Fitting a minibinder to a helix-turn-helix protein

The surface covered by the binder is formed by neighboring helices and their connecting loops in a helix-turn-helix protein from Thermodesulfovibrio aggregans. It mixes nonpolar side chains with exposed backbone and charged groups.

Target sequence: MTIVMYNLNMDWNKEEIKWFRQLLGLTQEQMAKTLGVTQSYISHLERGKKIPNVLKRLLDCLYEKYRKEGKL

Starting design, of 82 residues: QEEEEAKEFVREIAKGKSIEEAEEKVIRIHMRIMSARSSSAGGKRSKIFKRIMNAILDALAEAEESDDVSPLAKALAKALKQ

Computed backbone of the complex, before any changes:
Amino acid sequence: MTIVMYNLNMDWNKEEIKWFRQLLGLTQEQMAKTLGVTQSYISHLERGKKIPNVLKRLLDCLYEKYRKEGKL
Amino acid sequence: QEEEEAKEFVREIAKGKSIEEAEEKVIRIHMRIMSARSSSAGGKRSKIFKRIMNAILDALAEAEESDDVSPLAKALAKALKQ
Repeated sequence: MTIVMYNLNMDWNKEEIKWFRQLLGLTQEQMAKTLGVTQSYISHLERGKKIPNVLKRLLDCLYEKYRKEGKL
Repeated sequence: QEEEEAKEFVREIAKGKSIEEAEEKVIRIHMRIMSARSSSAGGKRSKIFKRIMNAILDALAEAEESDDVSPLAKALAKALKQ
């Protein structure tokens, strides 16, 4: 399996993370499962926790994956 | 078994010699985990694994801000002791 790493330079902030999760129809717990983190980590991000660059890159990859799969 | 898997991920991340290299390894590991979680049995991940990944993400954020790998090295060392 080939893993493609994207850098789409999307402007991820708390509002866009919440928007993306809701677009996918996911709860915070389901989004946490997807990213391999705790539910409270997602909650903190959506409440204004600093979003590390590694997570922004991961979100870019996830967005593109779902776009290709037609889930957006 | 999940504890051993988590330690293996920590060791792979620790091979990174720069913040950027460590970030690439973390992203690769997450994408691999997400692919594996498509199965019906993939609904739960251990609390210790999730806490390790939380700590790594927080440490990378700190390392990025300070341009210093020390917070990441400390987080990885702590994760290996658990």

The starting binder engages this surface through its second and third helices. All structures and binding effects described here are computed by a model, not measured. Each round mutates the best design so far, called the reference.

Round 1 introduces Ile27→Leu/Lys50→Arg. Ile27, on the binder's second helix, rests against target Met5, Val54, Arg57 and Leu58, while Lys50, on the third, touches target Val37. The variant is predicted to bind more tightly and becomes the reference. The leucine retains contact with target Arg57 and Leu58, and the arginine lies along target Gly36 and Val37 and forms a salt bridge to Glu29. Arginine's longer reach may account for the gain, although neither mutation is tested alone.

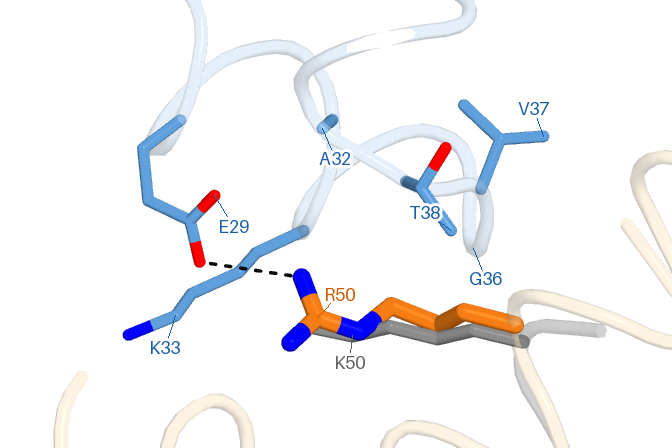
Lys50→Arg, with the old side chain in gray, the new one in orange, and target residues including Glu29, Gly36 and Val37 in blue. Dashes in these pictures mark polar contacts in a single prediction; the description keeps to bonds found in a majority of the models.

Round 2 tests Glu23→Lys/Glu64→Asp. Glu23, on the second helix, grazes target Asn53 and Val54; Glu64, on the third, touches target Pro52 and hydrogen-bonds to the backbone of Asn53. The pair is computed to be strongly unfavorable and is discarded. The binder cannot be placed reliably, so new contacts are unknown. Reversing one charge and shortening a hydrogen-bonding side chain could each contribute.

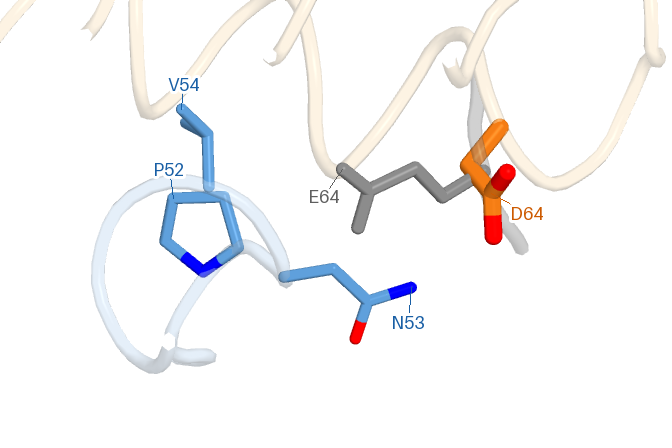
Glu64→Asp, superimposed on the reference pose beside target Pro52, Asn53 and Val54.

In round 3, Phe49→Glu/Asp58→Gly replaces a ring that brushes target Gly36 and a carboxylate paired with target Lys49. Predicted binding is much weaker, and the reference stands. No dependable pose emerges, but glycine cannot form the salt bridge and may also loosen the third helix.

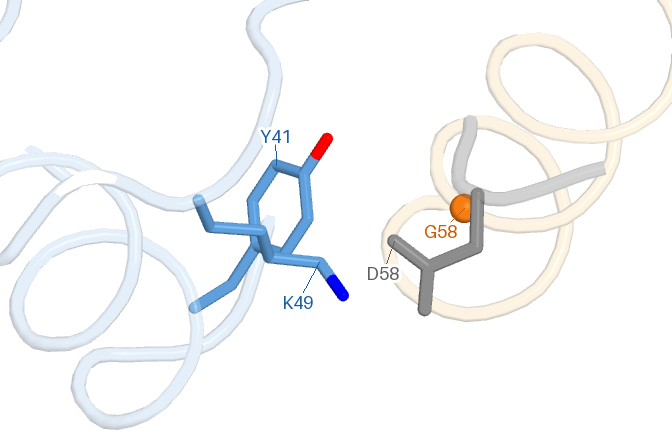
Asp58→Gly near target Tyr41 and Lys49.

Round 4 makes Ile33→Ser/Asn54→Phe. The isoleucine only skims target Lys33 and Thr34, whereas the asparagine hydrogen-bonds to the backbone and side chain of target Thr38 and touches Tyr41. These mutations are predicted to destabilize the complex greatly and are dropped. The resulting arrangement is uncertain; a plausible cause is that phenylalanine puts bulk where those hydrogen bonds were.

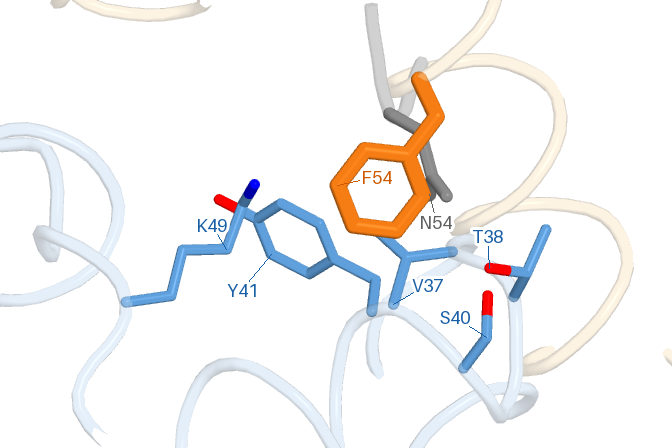
Asn54→Phe, overlaid on the reference pose near target Thr38, Ser40 and Tyr41.

Round 5 combines Leu27→Gln/Ile33→Trp/Asp58→Ile. On the target, the leucine touches Arg57 and Leu58, the isoleucine grazes Lys33 and Thr34, and the aspartate pairs with Lys49. The combination is computed to be highly unfavorable and is not kept. With no trustworthy pose, the cause is open: candidates include a polar amide at a nonpolar contact and, again, the missing salt bridge.

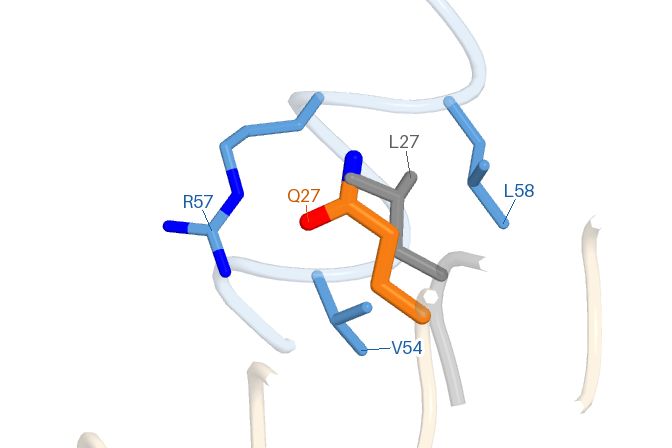
Leu27→Gln beside target Val54, Arg57 and Leu58.

Round 6 brings Gly42→Glu/Asn54→Asp/Leu57→Phe. The glycine lies in a loop without steady target contact, the asparagine hydrogen-bonds to target Thr38, and the leucine, on the third helix, touches target Tyr41 and Pro52. Together they are predicted to stabilize the complex, and all three mutations enter the reference. Binder Glu42 has no steady partner, and Asp54 preserves the hydrogen bonds. Phe57 keeps the leucine's contacts and extends to target Val37, Val54, Leu55 and Leu58. Its ring probably fills this hydrophobic patch more completely, though the aspartate may share the credit.

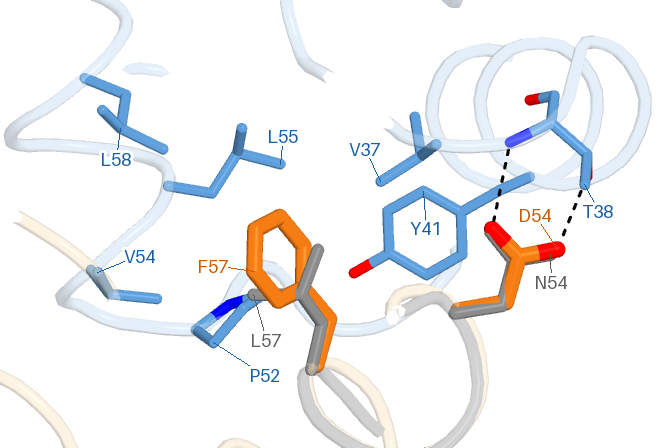
Leu57→Phe and Asn54→Asp among target Val37, Thr38, Tyr41, Pro52, Val54, Leu55 and Leu58.

Round 7 tests Glu64→Leu alone, at the residue touching target Pro52 and the backbone of Asn53. Predicted binding is about unchanged, and the reference is retained. The binder adopts a different pose, with the leucine against target His44, so the result does not show that leucine suits the original site.

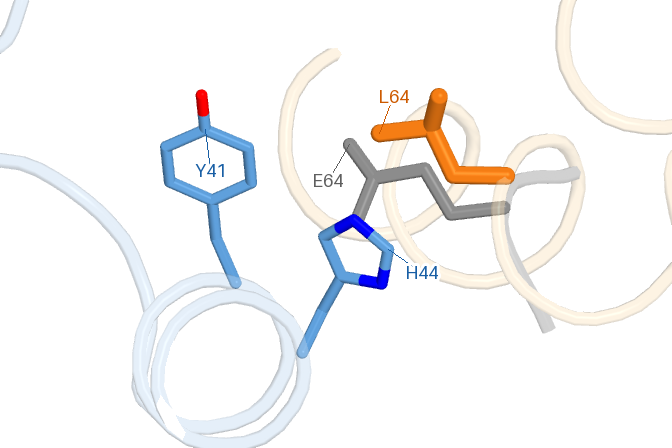
Glu64→Leu near target Tyr41 and His44, with the earlier binder superimposed on the new pose.

In round 8, Leu60→Met alters a third-helix residue that scarcely reaches target Pro52 and Val54. The mutation is computed to be favorable and is carried forward. Methionine settles against target Val54, suggesting that its longer, flexible chain closes a gap. Other contacts shift too: binder Glu23 gains a hydrogen bond to target Asn53, and binder Met34 and Met53 meet target Gly36, while binder Leu27 loses contact with target Arg57.

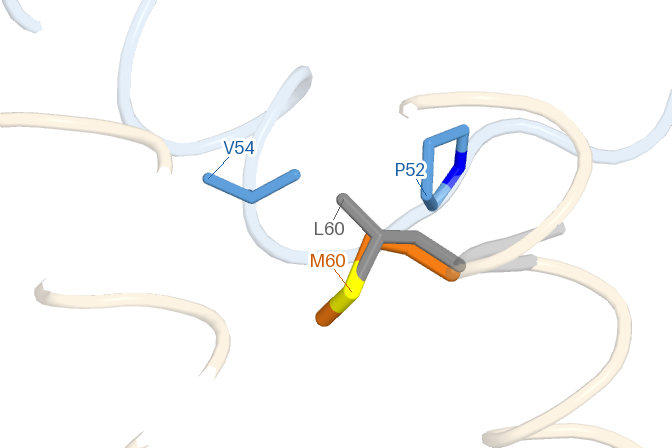
Leu60→Met beside target Pro52 and Val54.

Round 9 makes Ser38→Glu, at a second-helix position with no consistent target contact. The computed effect is essentially neutral, and serine stays. Glutamate finds no partner either, which probably explains the indifference.

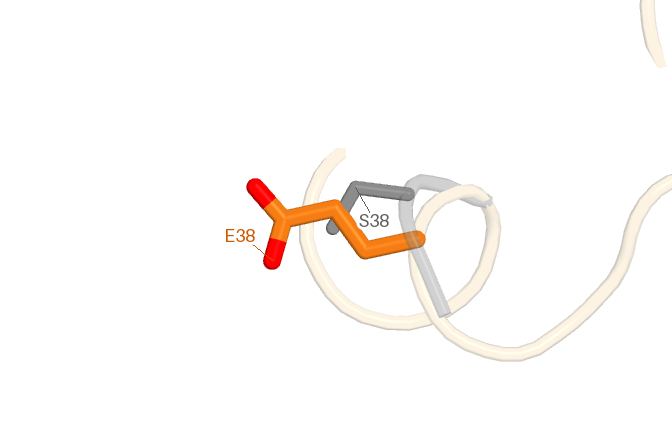
Ser38→Glu, with no target residue near enough to show.

Round 10 introduces Glu23→Asp/Ser40→Asp/Phe49→Leu. The glutamate now hydrogen-bonds to target Asn53, touches Val54 and pairs with Arg57; the loop serine has no steady partner, and the phenylalanine brushes target Gly36. The variant is predicted to bind more weakly and is set aside. Binder Asp23 keeps the salt bridge but loses target Asn53, while contacts at the other mutated positions are unchanged. The shorter acid may be unable to span both partners.

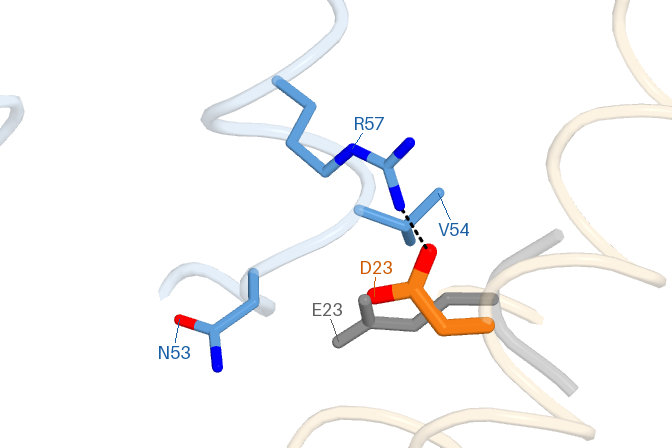
Glu23→Asp with target Asn53, Val54 and Arg57.

In round 11, His30→Lys/Glu64→Tyr replaces residues that hydrogen-bond to the target backbone at Leu35 and Asn53, respectively; the histidine also touches target Leu58. A large destabilization of the complex is predicted, so neither is adopted. No reliable pose is found, but a flexible cation and a bulky ring may be poor substitutes in these directional bonds.

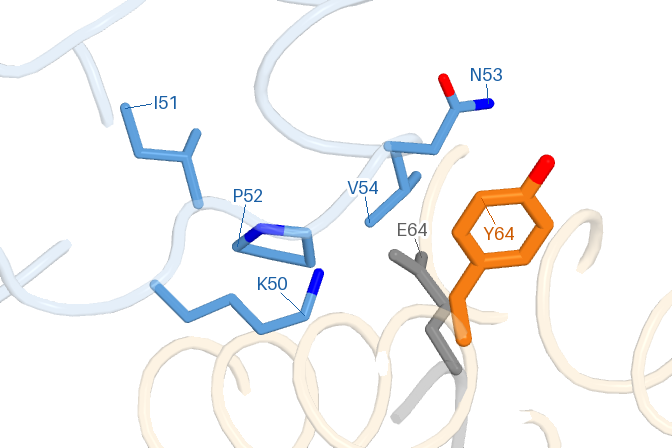
Glu64→Tyr, placed on the reference pose along target Lys50 to Val54.

Round 12 tests Lys15→Gly/Ile19→Ser/Glu23→Asp. Of these, only the glutamate steadily contacts the target, at Asn53, Val54 and Arg57. This design is predicted to bind far more weakly and is discarded. Aspartate again misses target Asn53, and binder Met53 leaves target Val37. The larger penalty than in round 10 might reflect the binder's own fold, since glycine disfavors helices and serine removes hydrophobic bulk.

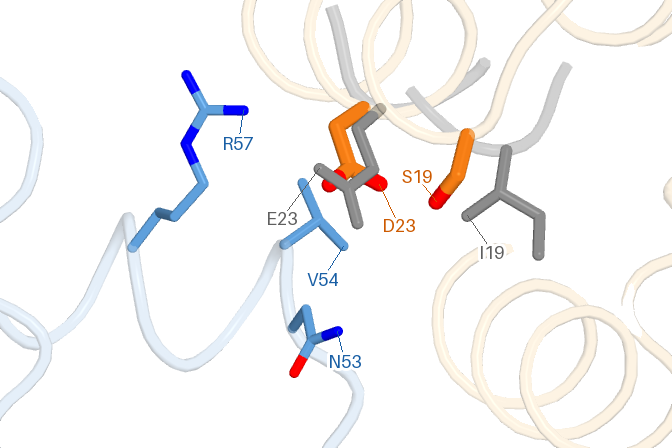
Glu23→Asp and Ile19→Ser, shown with target Asn53, Val54 and Arg57.

Round 13 makes Glu42→Tyr/Ala61→Val, changing an unengaged loop residue and an alanine that rests on target Lys50 and Pro52. The predicted stability of the complex hardly moves, and the reference remains. Valine keeps the same partners and tyrosine reaches target Lys33. Losses elsewhere, including the hydrogen bond from binder Glu23 to target Asn53, may offset the added packing.

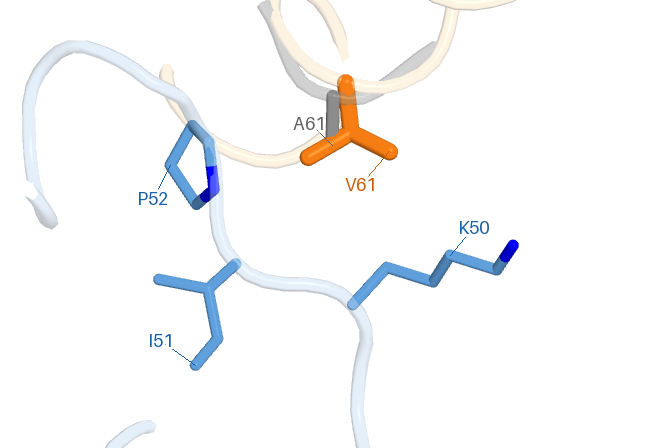
Ala61→Val against target Lys50, Ile51 and Pro52.

Round 14 applies Arg37→Val/Ser38→Glu to second-helix residues that have no lasting target contact in the reference. The pair is computed to be unfavorable and is dropped. Neither new residue engages the target, although binder Met34 and Met60 lose their contacts. Because Ser38→Glu alone is neutral, suspicion falls on the valine, perhaps through its low helix propensity or the lost positive charge.

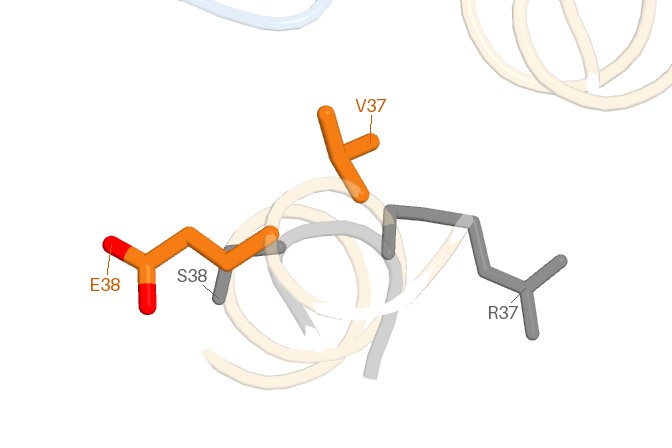
Arg37→Val and Ser38→Glu, with no target residue close enough to draw.

In round 15, Lys25→Ile changes another second-helix residue without a steady partner. Binding is predicted to be about as tight as before, and lysine is kept. Isoleucine likewise stays off the target. Binder Glu23 loses its hydrogen bond to target Asn53 here too, which cautions against blaming that bond alone in round 10.

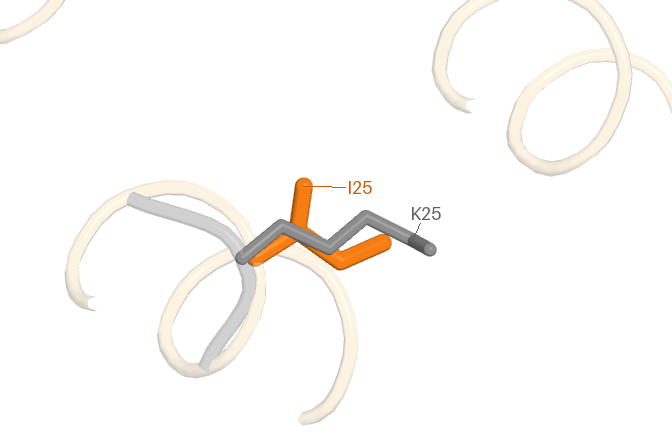
Lys25→Ile, with no target residue nearby to display.

Round 16 combines Leu27→Val/Phe49→His/Glu65→Asp. The leucine lies against target Val54 and Leu58, while the other two graze target Gly36 and Lys50, respectively. The set is predicted to destabilize the complex markedly and is not retained. The glancing contacts persist, but valine no longer reaches target Val54, and binder Glu23 and Glu24 lose their respective bonds to target Asn53 and Arg57. A shorter side chain at position 27 may seat the second helix less well.

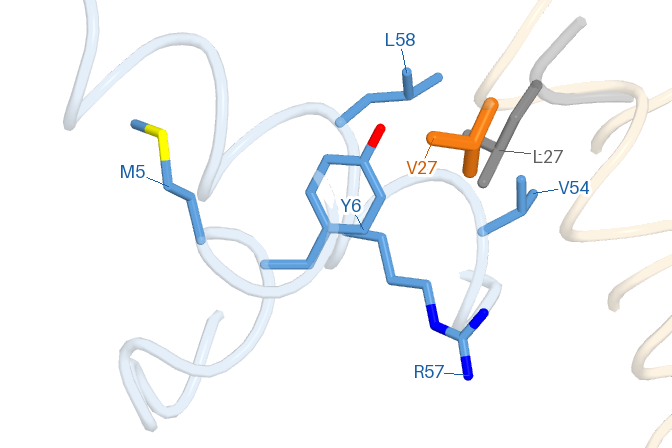
Leu27→Val among target Met5, Tyr6, Val54, Arg57 and Leu58.

Round 17 introduces Glu23→Lys/Arg50→Gln/Phe57→Lys. The glutamate and arginine form salt bridges with target Arg57 and Glu29, respectively, and the phenylalanine covers the hydrophobic patch around target Tyr41. The variant is predicted to bind much more weakly, leaving the reference in place. Its pose is unresolved, but losing those charge pairs and directing lysine into a nonpolar site would each be expected to carry a cost.

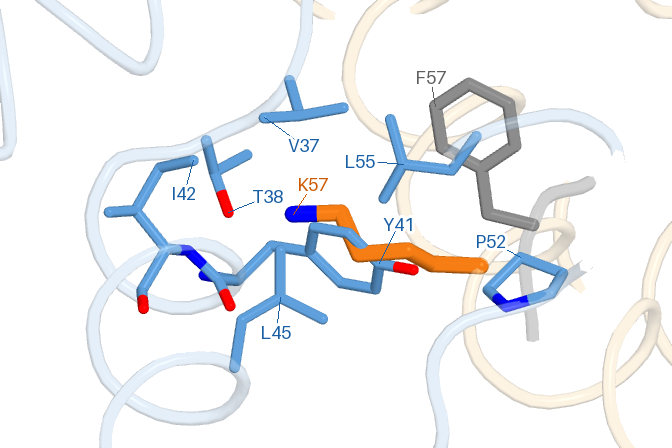
Phe57→Lys, overlaid on the reference pose near target Val37, Tyr41, Pro52 and Leu55.

The best design overall is that of round 8, carrying Ile27→Leu/Gly42→Glu/Lys50→Arg/Asn54→Asp/Leu57→Phe/Leu60→Met. It is predicted to bind far more tightly than the starting design, and its interface is modelled with confidence.

Final design: QEEEEAKEFVREIAKGKSIEEAEEKVLRIHMRIMSARSSSAEGKRSKIFRRIMDAIFDAMAEAEESDDVSPLAKALAKALKQ

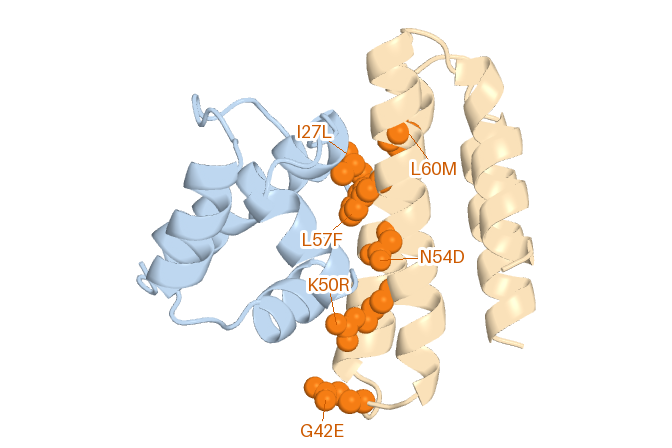
The final complex, with the target in pale blue, the binder in pale orange, and side chains that differ from the start as orange spheres.

For this target, the predictions favor a well-filled hydrophobic center: an aromatic ring at binder position 57 against target Val37, Tyr41, Pro52 and Leu55, methionine at 60 reaching target Val54, and leucine at 27 against target Val54 and Leu58. Only the methionine's benefit is isolated. Around this center they favor matched polar groups: arginine at binder position 50 for target Glu29, aspartate or asparagine at 54 for target Thr38, aspartate at 58 for target Lys49, and glutamate at 23 for target Arg57, with binder His30 and Glu64 hydrogen-bonding to the target backbone.

The changes to avoid, inferred largely from combined mutations, are polar or charged residues in the center, shorter side chains at binder positions 23 and 27, reversed or removed salt-bridge charges, and bulk at position 54. Single mutations away from the interface bring no predicted gain, and substitutions there that could weaken the binder's helices accompany weaker predicted binding.